Student: A tyrosine sits in a loop of our target, a tail assembly chaperone, with helices nearby. How does our antibody Fv meet this site?

Target: MATTKKSETKKTNSELALEAHDREVKNAKQAKTSEMENMMGKTKEITLCKGTDKEYTVVLQFPGVGRAMEIEDIAANRYNNLALSIFMQECVKDVIVSPKISSVNYWNSHPGLDELTPQVVNFLNKGLAGQL

Starting Fv: VH: QVQLVQSGAEVKKPGASVKVSCKASGYTFIFYSINWVRQAPGQGLEWMGWINPHFGKTNYAQKVQGRVTMTADTSTSTAYMDLRSLRSDDTAVYYCARIDEGPSGEVKVVWGQGTTVTVSS VL: DIVMTQTPLSLSVTPGQPASISCKSSQSLLDSDGDTGLYWYLQKPGQPPQLLIYKASNRASGVPDRFSGSGSGTDFTLKISRVEAEDVGIYYCMQDLHNPPTFGQGTKVEIK

Modelled complex:
């Protein structure tokens, strides 16, 4: 009639020992400090317009948590959307560090602004989350 | 073609929770906030809050503060509204909406189709 | 919270005739840029709201020119120059200048 089904695979002693070791290493790492690696100054290289004759490289640098939060605060419009012009105007100051760009007018004569902007947002988010 | 598609109707008991989804398409999700608005049967519209996906900031209506969590998953372009400790007066159609203002000041609003949540004892 | 008061709450209109809806706010809706944070929505039966008028007097894209908005400060009016069958539904004014955004209680428009 109806039978009880057994669905679980039994782990070996060797597998259990490895899992216990991995858990112990993870716990010790976490218990060491609540402090993390400093995110300020970490960089990311982005290649824009890849595979075209207009290809170029941009280097981002994390400006620190305080500056990143300031950018978040001032780059919100009245509908709480990202105010793209304000956001990029702030980011060329101390987030987009190569090439040296003095204003968003740089993209009047360079392609890839639409490709770059989401990546700058994501970079700042990762820095704020301690994940650079 | 900007579009917001919401999850299906839910029936809940008082004290339960509900999580409504709002899937966005046709635009760059992380650039725009998502607002949540509800409408009880036979009643007017009530703003519940917003989330901006780019920075994960939220603002909640005072009446639901402490019971609501709004989140966004940028990998799936989906916003969520989680309402906890449900009461019978939470029975409503729940809408998500995206408001956009162009550089000339023109405003466009896209609404989801609505999600009916019924809370009954 | 800013109170948005609509009058009338119900309106029965002969097709082809005009309709007018008043919305009054408890505080000025004029912002520092000179824009007015007043919006009109129509909710047709069984549908989500749709934007008709933004910033007191501007028609949203695709809205027929028989709809017009006017007013300033605290007193606003939505006018429909000739009501058609597809105009039935509930009309809401909304302000978004002051947190939280608030809606009027709605004006039901129907054909008699």

Tutor: That is Y79, contacted by HC I99, HC E101 and LC Y39. HC and LC mark the antibody's heavy and light chains, unmarked residues are the target's, and numbering is sequential along each chain. CDR-H1 and CDR-H2 span the loop's N80 to L82 and the neighbouring helices. All structures and outcomes here are computed predictions, with nothing measured experimentally.

Student: With the starting design as the reference, what does HC I30->F/F55->N do? HC I30 touches P118 and V121, and HC F55 touches E72, L82 and F87.

Tutor: Predicted binding is weaker. HC F30 adds N122, but HC N55 only grazes N125, the pose shifts, and HC K57 loses its salt bridge to D73. Removing the ring at HC 55 is a plausible cause, though the mutations aren't separated.

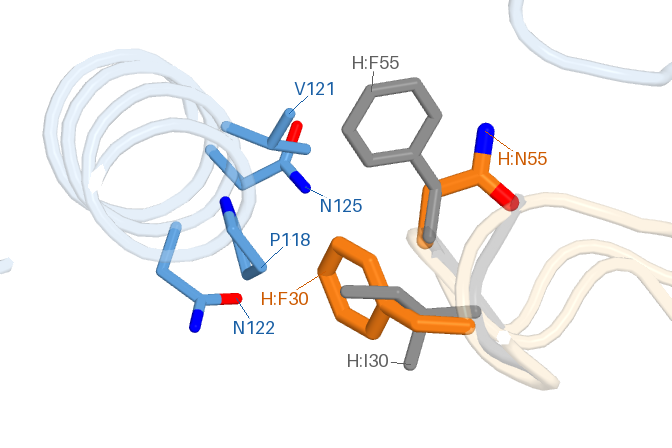
HC I30->F/F55->N near P118, V121, N122 and N125, with the old binder overlaid on the new pose, old side chains gray, new ones orange and target residues blue. Only one of the repeated predictions is pictured each time, with dashes for its possible hydrogen bonds; the text goes by what most predictions agree on, which may be fewer bonds.

Student: What about HC F31->E/F55->Y/I99->Q? Besides HC F55, this changes HC F31, which rests on L82, L84, T117 and P118, and HC I99, against Y79.

Tutor: It scores far below the reference, and no reliable pose emerges. Contacts therefore can't explain it, though a charge in that largely nonpolar patch may be costly.

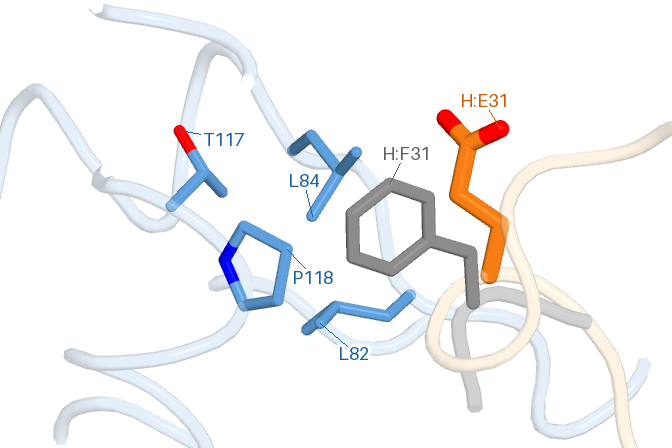
HC F31->E with L82, L84, T117 and P118.

Student: And HC F55->W/K57->N with LC D96->F? HC F55 lies against E72, L82 and F87, HC K57 pairs with D73, and LC D96 skims Y79.

Tutor: Predicted affinity decreases. HC W55 meets E72, F87 and V121, and LC F96 leans on Y79, but the D73 salt bridge and LC Y39's hydrogen bond to Y79 disappear. The new packing apparently doesn't compensate.

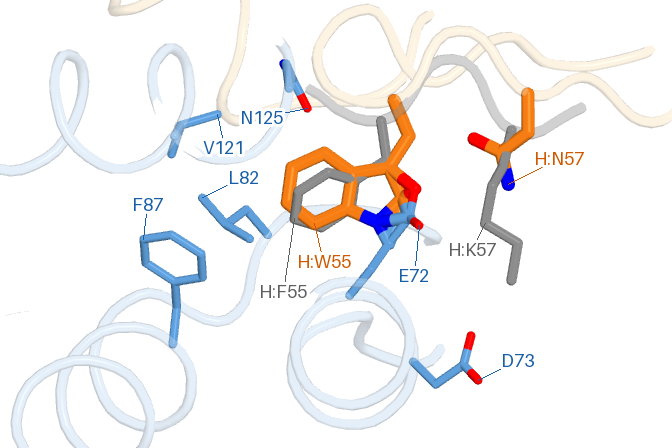
HC F55->W/K57->N with E72, D73, F87 and V121.

Student: How about HC F31->Y/P53->T/V107->I? HC F31 covers the L84 patch, HC P53 has no stable contact, and HC V107 hardly reaches Y79.

Tutor: This variant scores above the reference and replaces it. HC Y31 keeps the same contacts, including a backbone hydrogen bond with L82, and HC T53 stays uninvolved. HC I107 now presses against Y79, and HC F55 gains N125. Isoleucine's extra carbon may fill a gap, but any of the three could contribute.

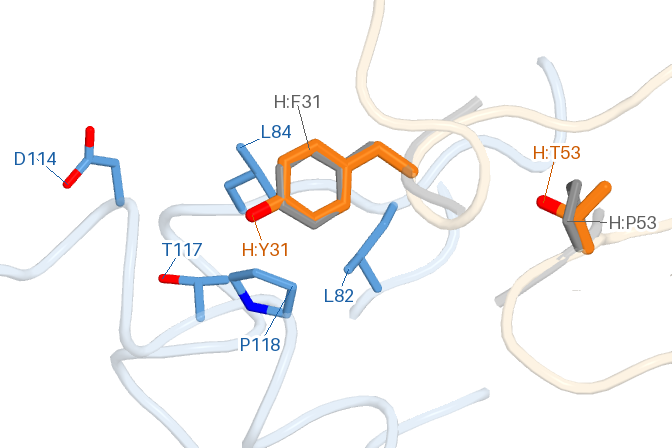
HC F31->Y/P53->T with L82, L84, D114, T117 and P118.

Student: What happens with HC I30->T/H54->Q? HC I30 sits on P118 and V121; HC H54 touches N81 and L82, and its backbone bonds to N125.

Tutor: The pair is predicted to be harmful. HC T30 only brushes V121, and HC Q54 makes glancing contact with L82, V121 and N125. Looser packing at both positions probably accounts for it.

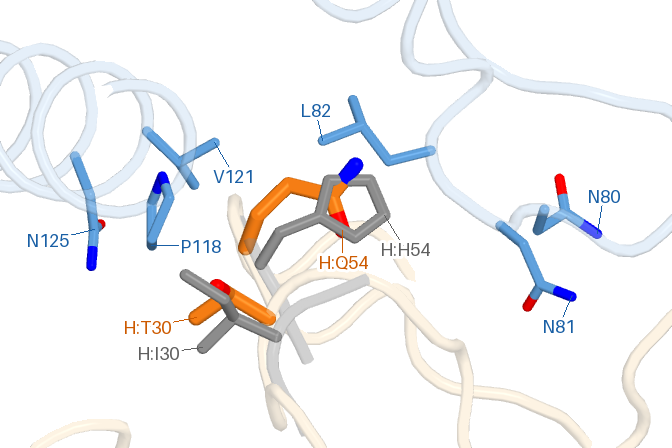
HC I30->T/H54->Q with N81, L82, P118, V121 and N125.

Student: And HC Y31->F/S33->I? HC Y31 covers the L84 patch, while HC S33 lies against N80 and hydrogen-bonds to its backbone.

Tutor: Predicted binding is much weaker. HC F31 lacks the P118 contact, and HC I33 still touches N80 but loses that bond. A branched side chain may be too bulky so close to the loop, although the missing tyrosine hydroxyl could matter too.

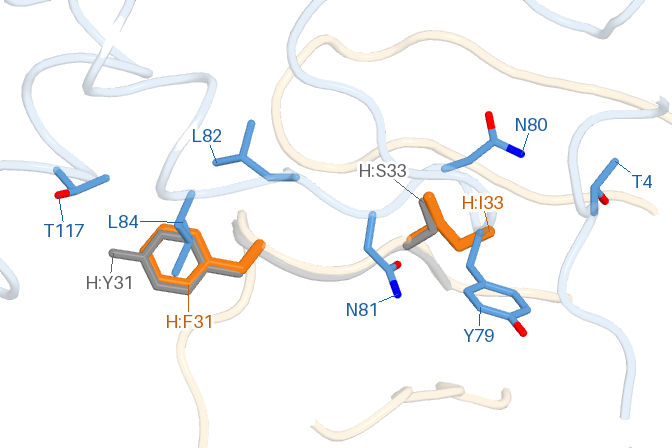
HC Y31->F/S33->I near N80, N81, L82 and L84, with the old binder overlaid on the new pose.

Student: What of HC F55->W/I99->Q? In this reference HC F55 touches E72 and N125, and HC I99 touches Y79.

Tutor: It scores below the reference. HC W55 trades N125 for L128, while HC Q99 keeps Y79 and the backbone bond to N81. The contacts reveal little; perhaps the larger ring fits poorly, or glutamine is too polar beside Y79.

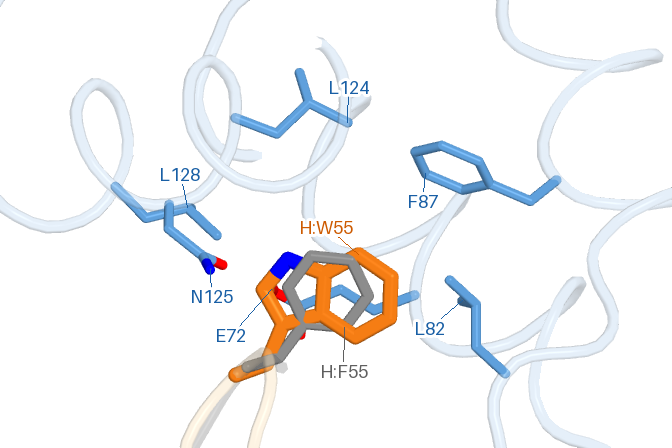
HC F55->W near E72, L124, N125 and L128, with the old binder overlaid on the new pose.

Student: How does HC S33->A/F55->H fare? The serine bonds to N80's backbone, and the phenylalanine meets E72 and N125.

Tutor: The combination is predicted to be deleterious. HC H55 retains only E72. HC A33 loses the bond to N80's backbone, but HC N52 makes one instead, so I suspect the smaller, more polar ring.

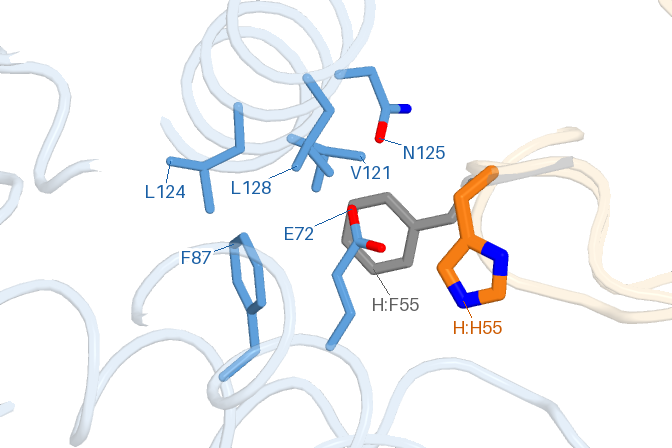
HC F55->H with E72, F87, V121, L124, N125 and L128.

Student: LC Y39 hydrogen-bonds to Y79. What does LC Y39->R do?

Tutor: It is predicted to be neutral, and the reference stays. LC R39 scarcely reaches Y79, but LC D96 now hydrogen-bonds to it, which may offset the loss.

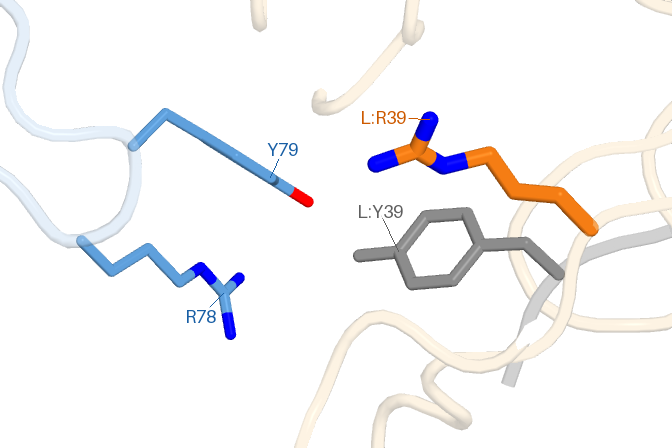
LC Y39->R with R78 and Y79.

Student: And HC I30->V/Y31->T/E101->F? HC I30 and HC Y31 cover the surface from L82 and L84 across to P118 and V121, and HC E101 lies against Y79.

Tutor: Predicted affinity decreases sharply, and the antibody can't be placed with confidence. Losing the large ring at HC 31 is a reasonable guess, with no contacts to confirm it.

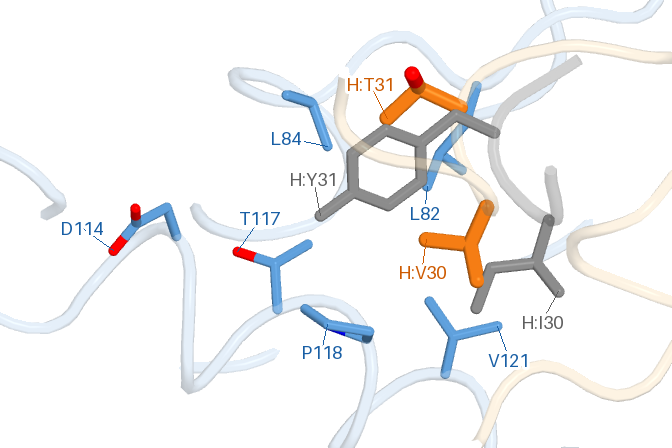
HC I30->V/Y31->T with L82, L84, T117, P118 and V121.

Student: What about HC Y31->H alone, where tyrosine touches L82, L84, T117 and P118?

Tutor: It scores far below the reference. HC H31 preserves the backbone bond with L82 but packs only against L84. This single mutation suggests that the backbone bond isn't enough: the patch seems to need a larger, more hydrophobic ring.

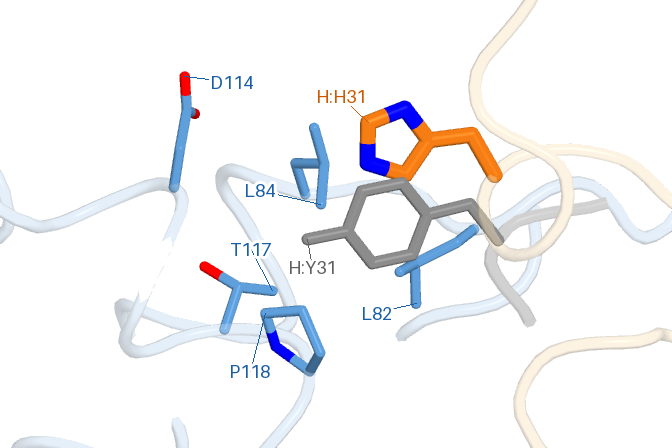
HC Y31->H with L82, L84, T117 and P118.

Student: HC N52 only grazes E72 and N80. What follows from HC N52->R?

Tutor: Predicted affinity increases, and this becomes the reference. HC R52 forms a salt bridge with D73, lies along A76 and N80, and hydrogen-bonds to N80. Nearby, HC S33 exchanges its bond to N80's backbone for bonds to Y79's backbone and N81, and HC H54 gains E72. Arginine likely has both the reach and the charge for this acidic helix.

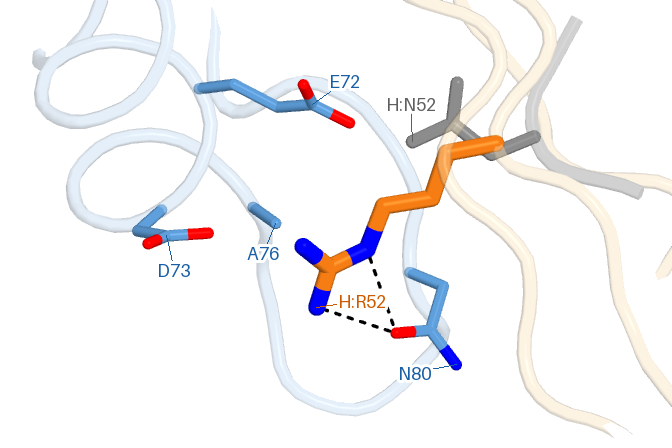
HC N52->R with E72, D73, A76 and N80.

Student: With HC S33 now bonding to Y79 and N81, what does HC S33->A do?

Tutor: The mutation is predicted to be harmless, though it isn't carried forward. HC A33 loses both side-chain bonds but keeps the N80 contact and its backbone bond to N81. Compared with the isoleucine variant, this suggests that small size matters more than the hydroxyl.

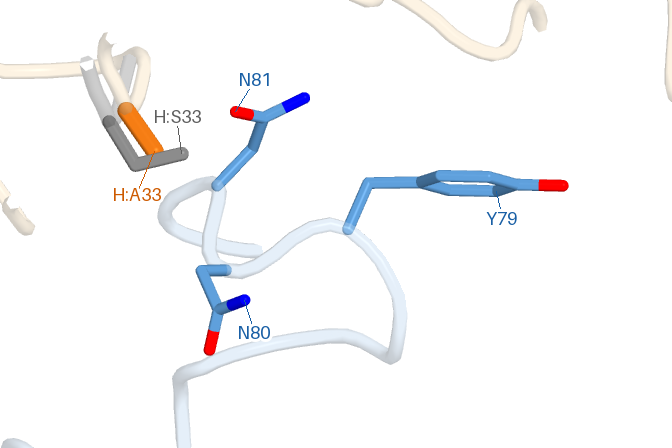
HC S33->A with Y79, N80 and N81.

Student: How about HC H54->S with LC P101->Y? HC H54 touches E72 and L82, and LC P101 has no lasting contact.

Tutor: Predicted binding is stronger, giving a new reference. HC S54 hydrogen-bonds to E72 and keeps the backbone bond to N125, while LC Y101 just brushes N80. HC R52 adds a salt bridge to E72, and HC F55 gains V121. Serine, shorter than histidine or glutamine, may let E72 settle against the arginine, but the LC mutation could also contribute.

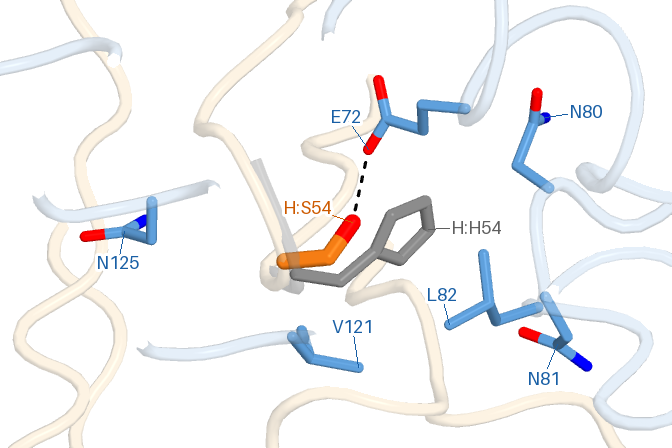
HC H54->S with E72, N80, L82, V121 and N125.

Student: And HC Y31->F/R52->N/I107->V? These residues currently meet the L84 patch, the E72 and D73 pair, and Y79, respectively.

Tutor: Together the reversions are predicted to be strongly deleterious. HC F31 gains L82 packing but loses P118, HC N52 only bonds to N80's backbone, and HC V107 hardly reaches Y79. HC S54 also lets go of E72, and HC F55 moves from L124 and N125 toward L82 and F87. The lost salt bridges probably matter, though their share isn't isolated.

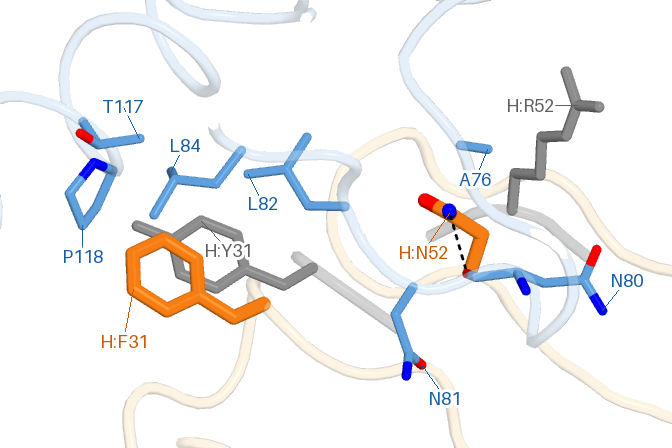
HC Y31->F/R52->N with A76, N80, L82, L84 and P118.

Student: Which design is best overall?

Tutor: The one carrying HC F31->Y/N52->R/P53->T/H54->S/V107->I and LC P101->Y. It scores far above the start, with a confidently predicted interface.

Final Fv: VH: QVQLVQSGAEVKKPGASVKVSCKASGYTFIYYSINWVRQAPGQGLEWMGWIRTSFGKTNYAQKVQGRVTMTADTSTSTAYMDLRSLRSDDTAVYYCARIDEGPSGEIKVVWGQGTTVTVSS VL: DIVMTQTPLSLSVTPGQPASISCKSSQSLLDSDGDTGLYWYLQKPGQPPQLLIYKASNRASGVPDRFSGSGSGTDFTLKISRVEAEDVGIYYCMQDLHNPYTFGQGTKVEIK

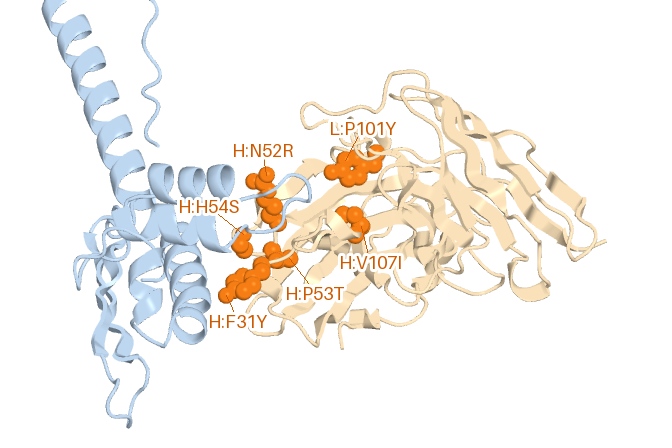
The whole final complex, with the target pale blue, the antibody pale orange and side chains that differ from the start as orange spheres.

Student: So what does this target want from a binder?

Tutor: The predictions favor a large aromatic at HC 31, with tyrosine in the best design, over L84, T117 and P118, and arginine at HC 52 facing E72 and D73. Single mutations support both. Combined mutations point less firmly to phenylalanine at HC 55, isoleucine at HC 30 against P118 and V121, serine at HC 54 beside E72, and isoleucines at HC 99 and HC 107 around Y79. The best design also keeps salt bridges from HC K57 to D73 and LC D31 to R78, while the hydroxyls of HC S33 and LC Y39 appear dispensable. The predictions argue against smaller polar or charged residues at HC 31, bulk at HC 33, and replacing HC F55, since every variant that does so scores below its reference.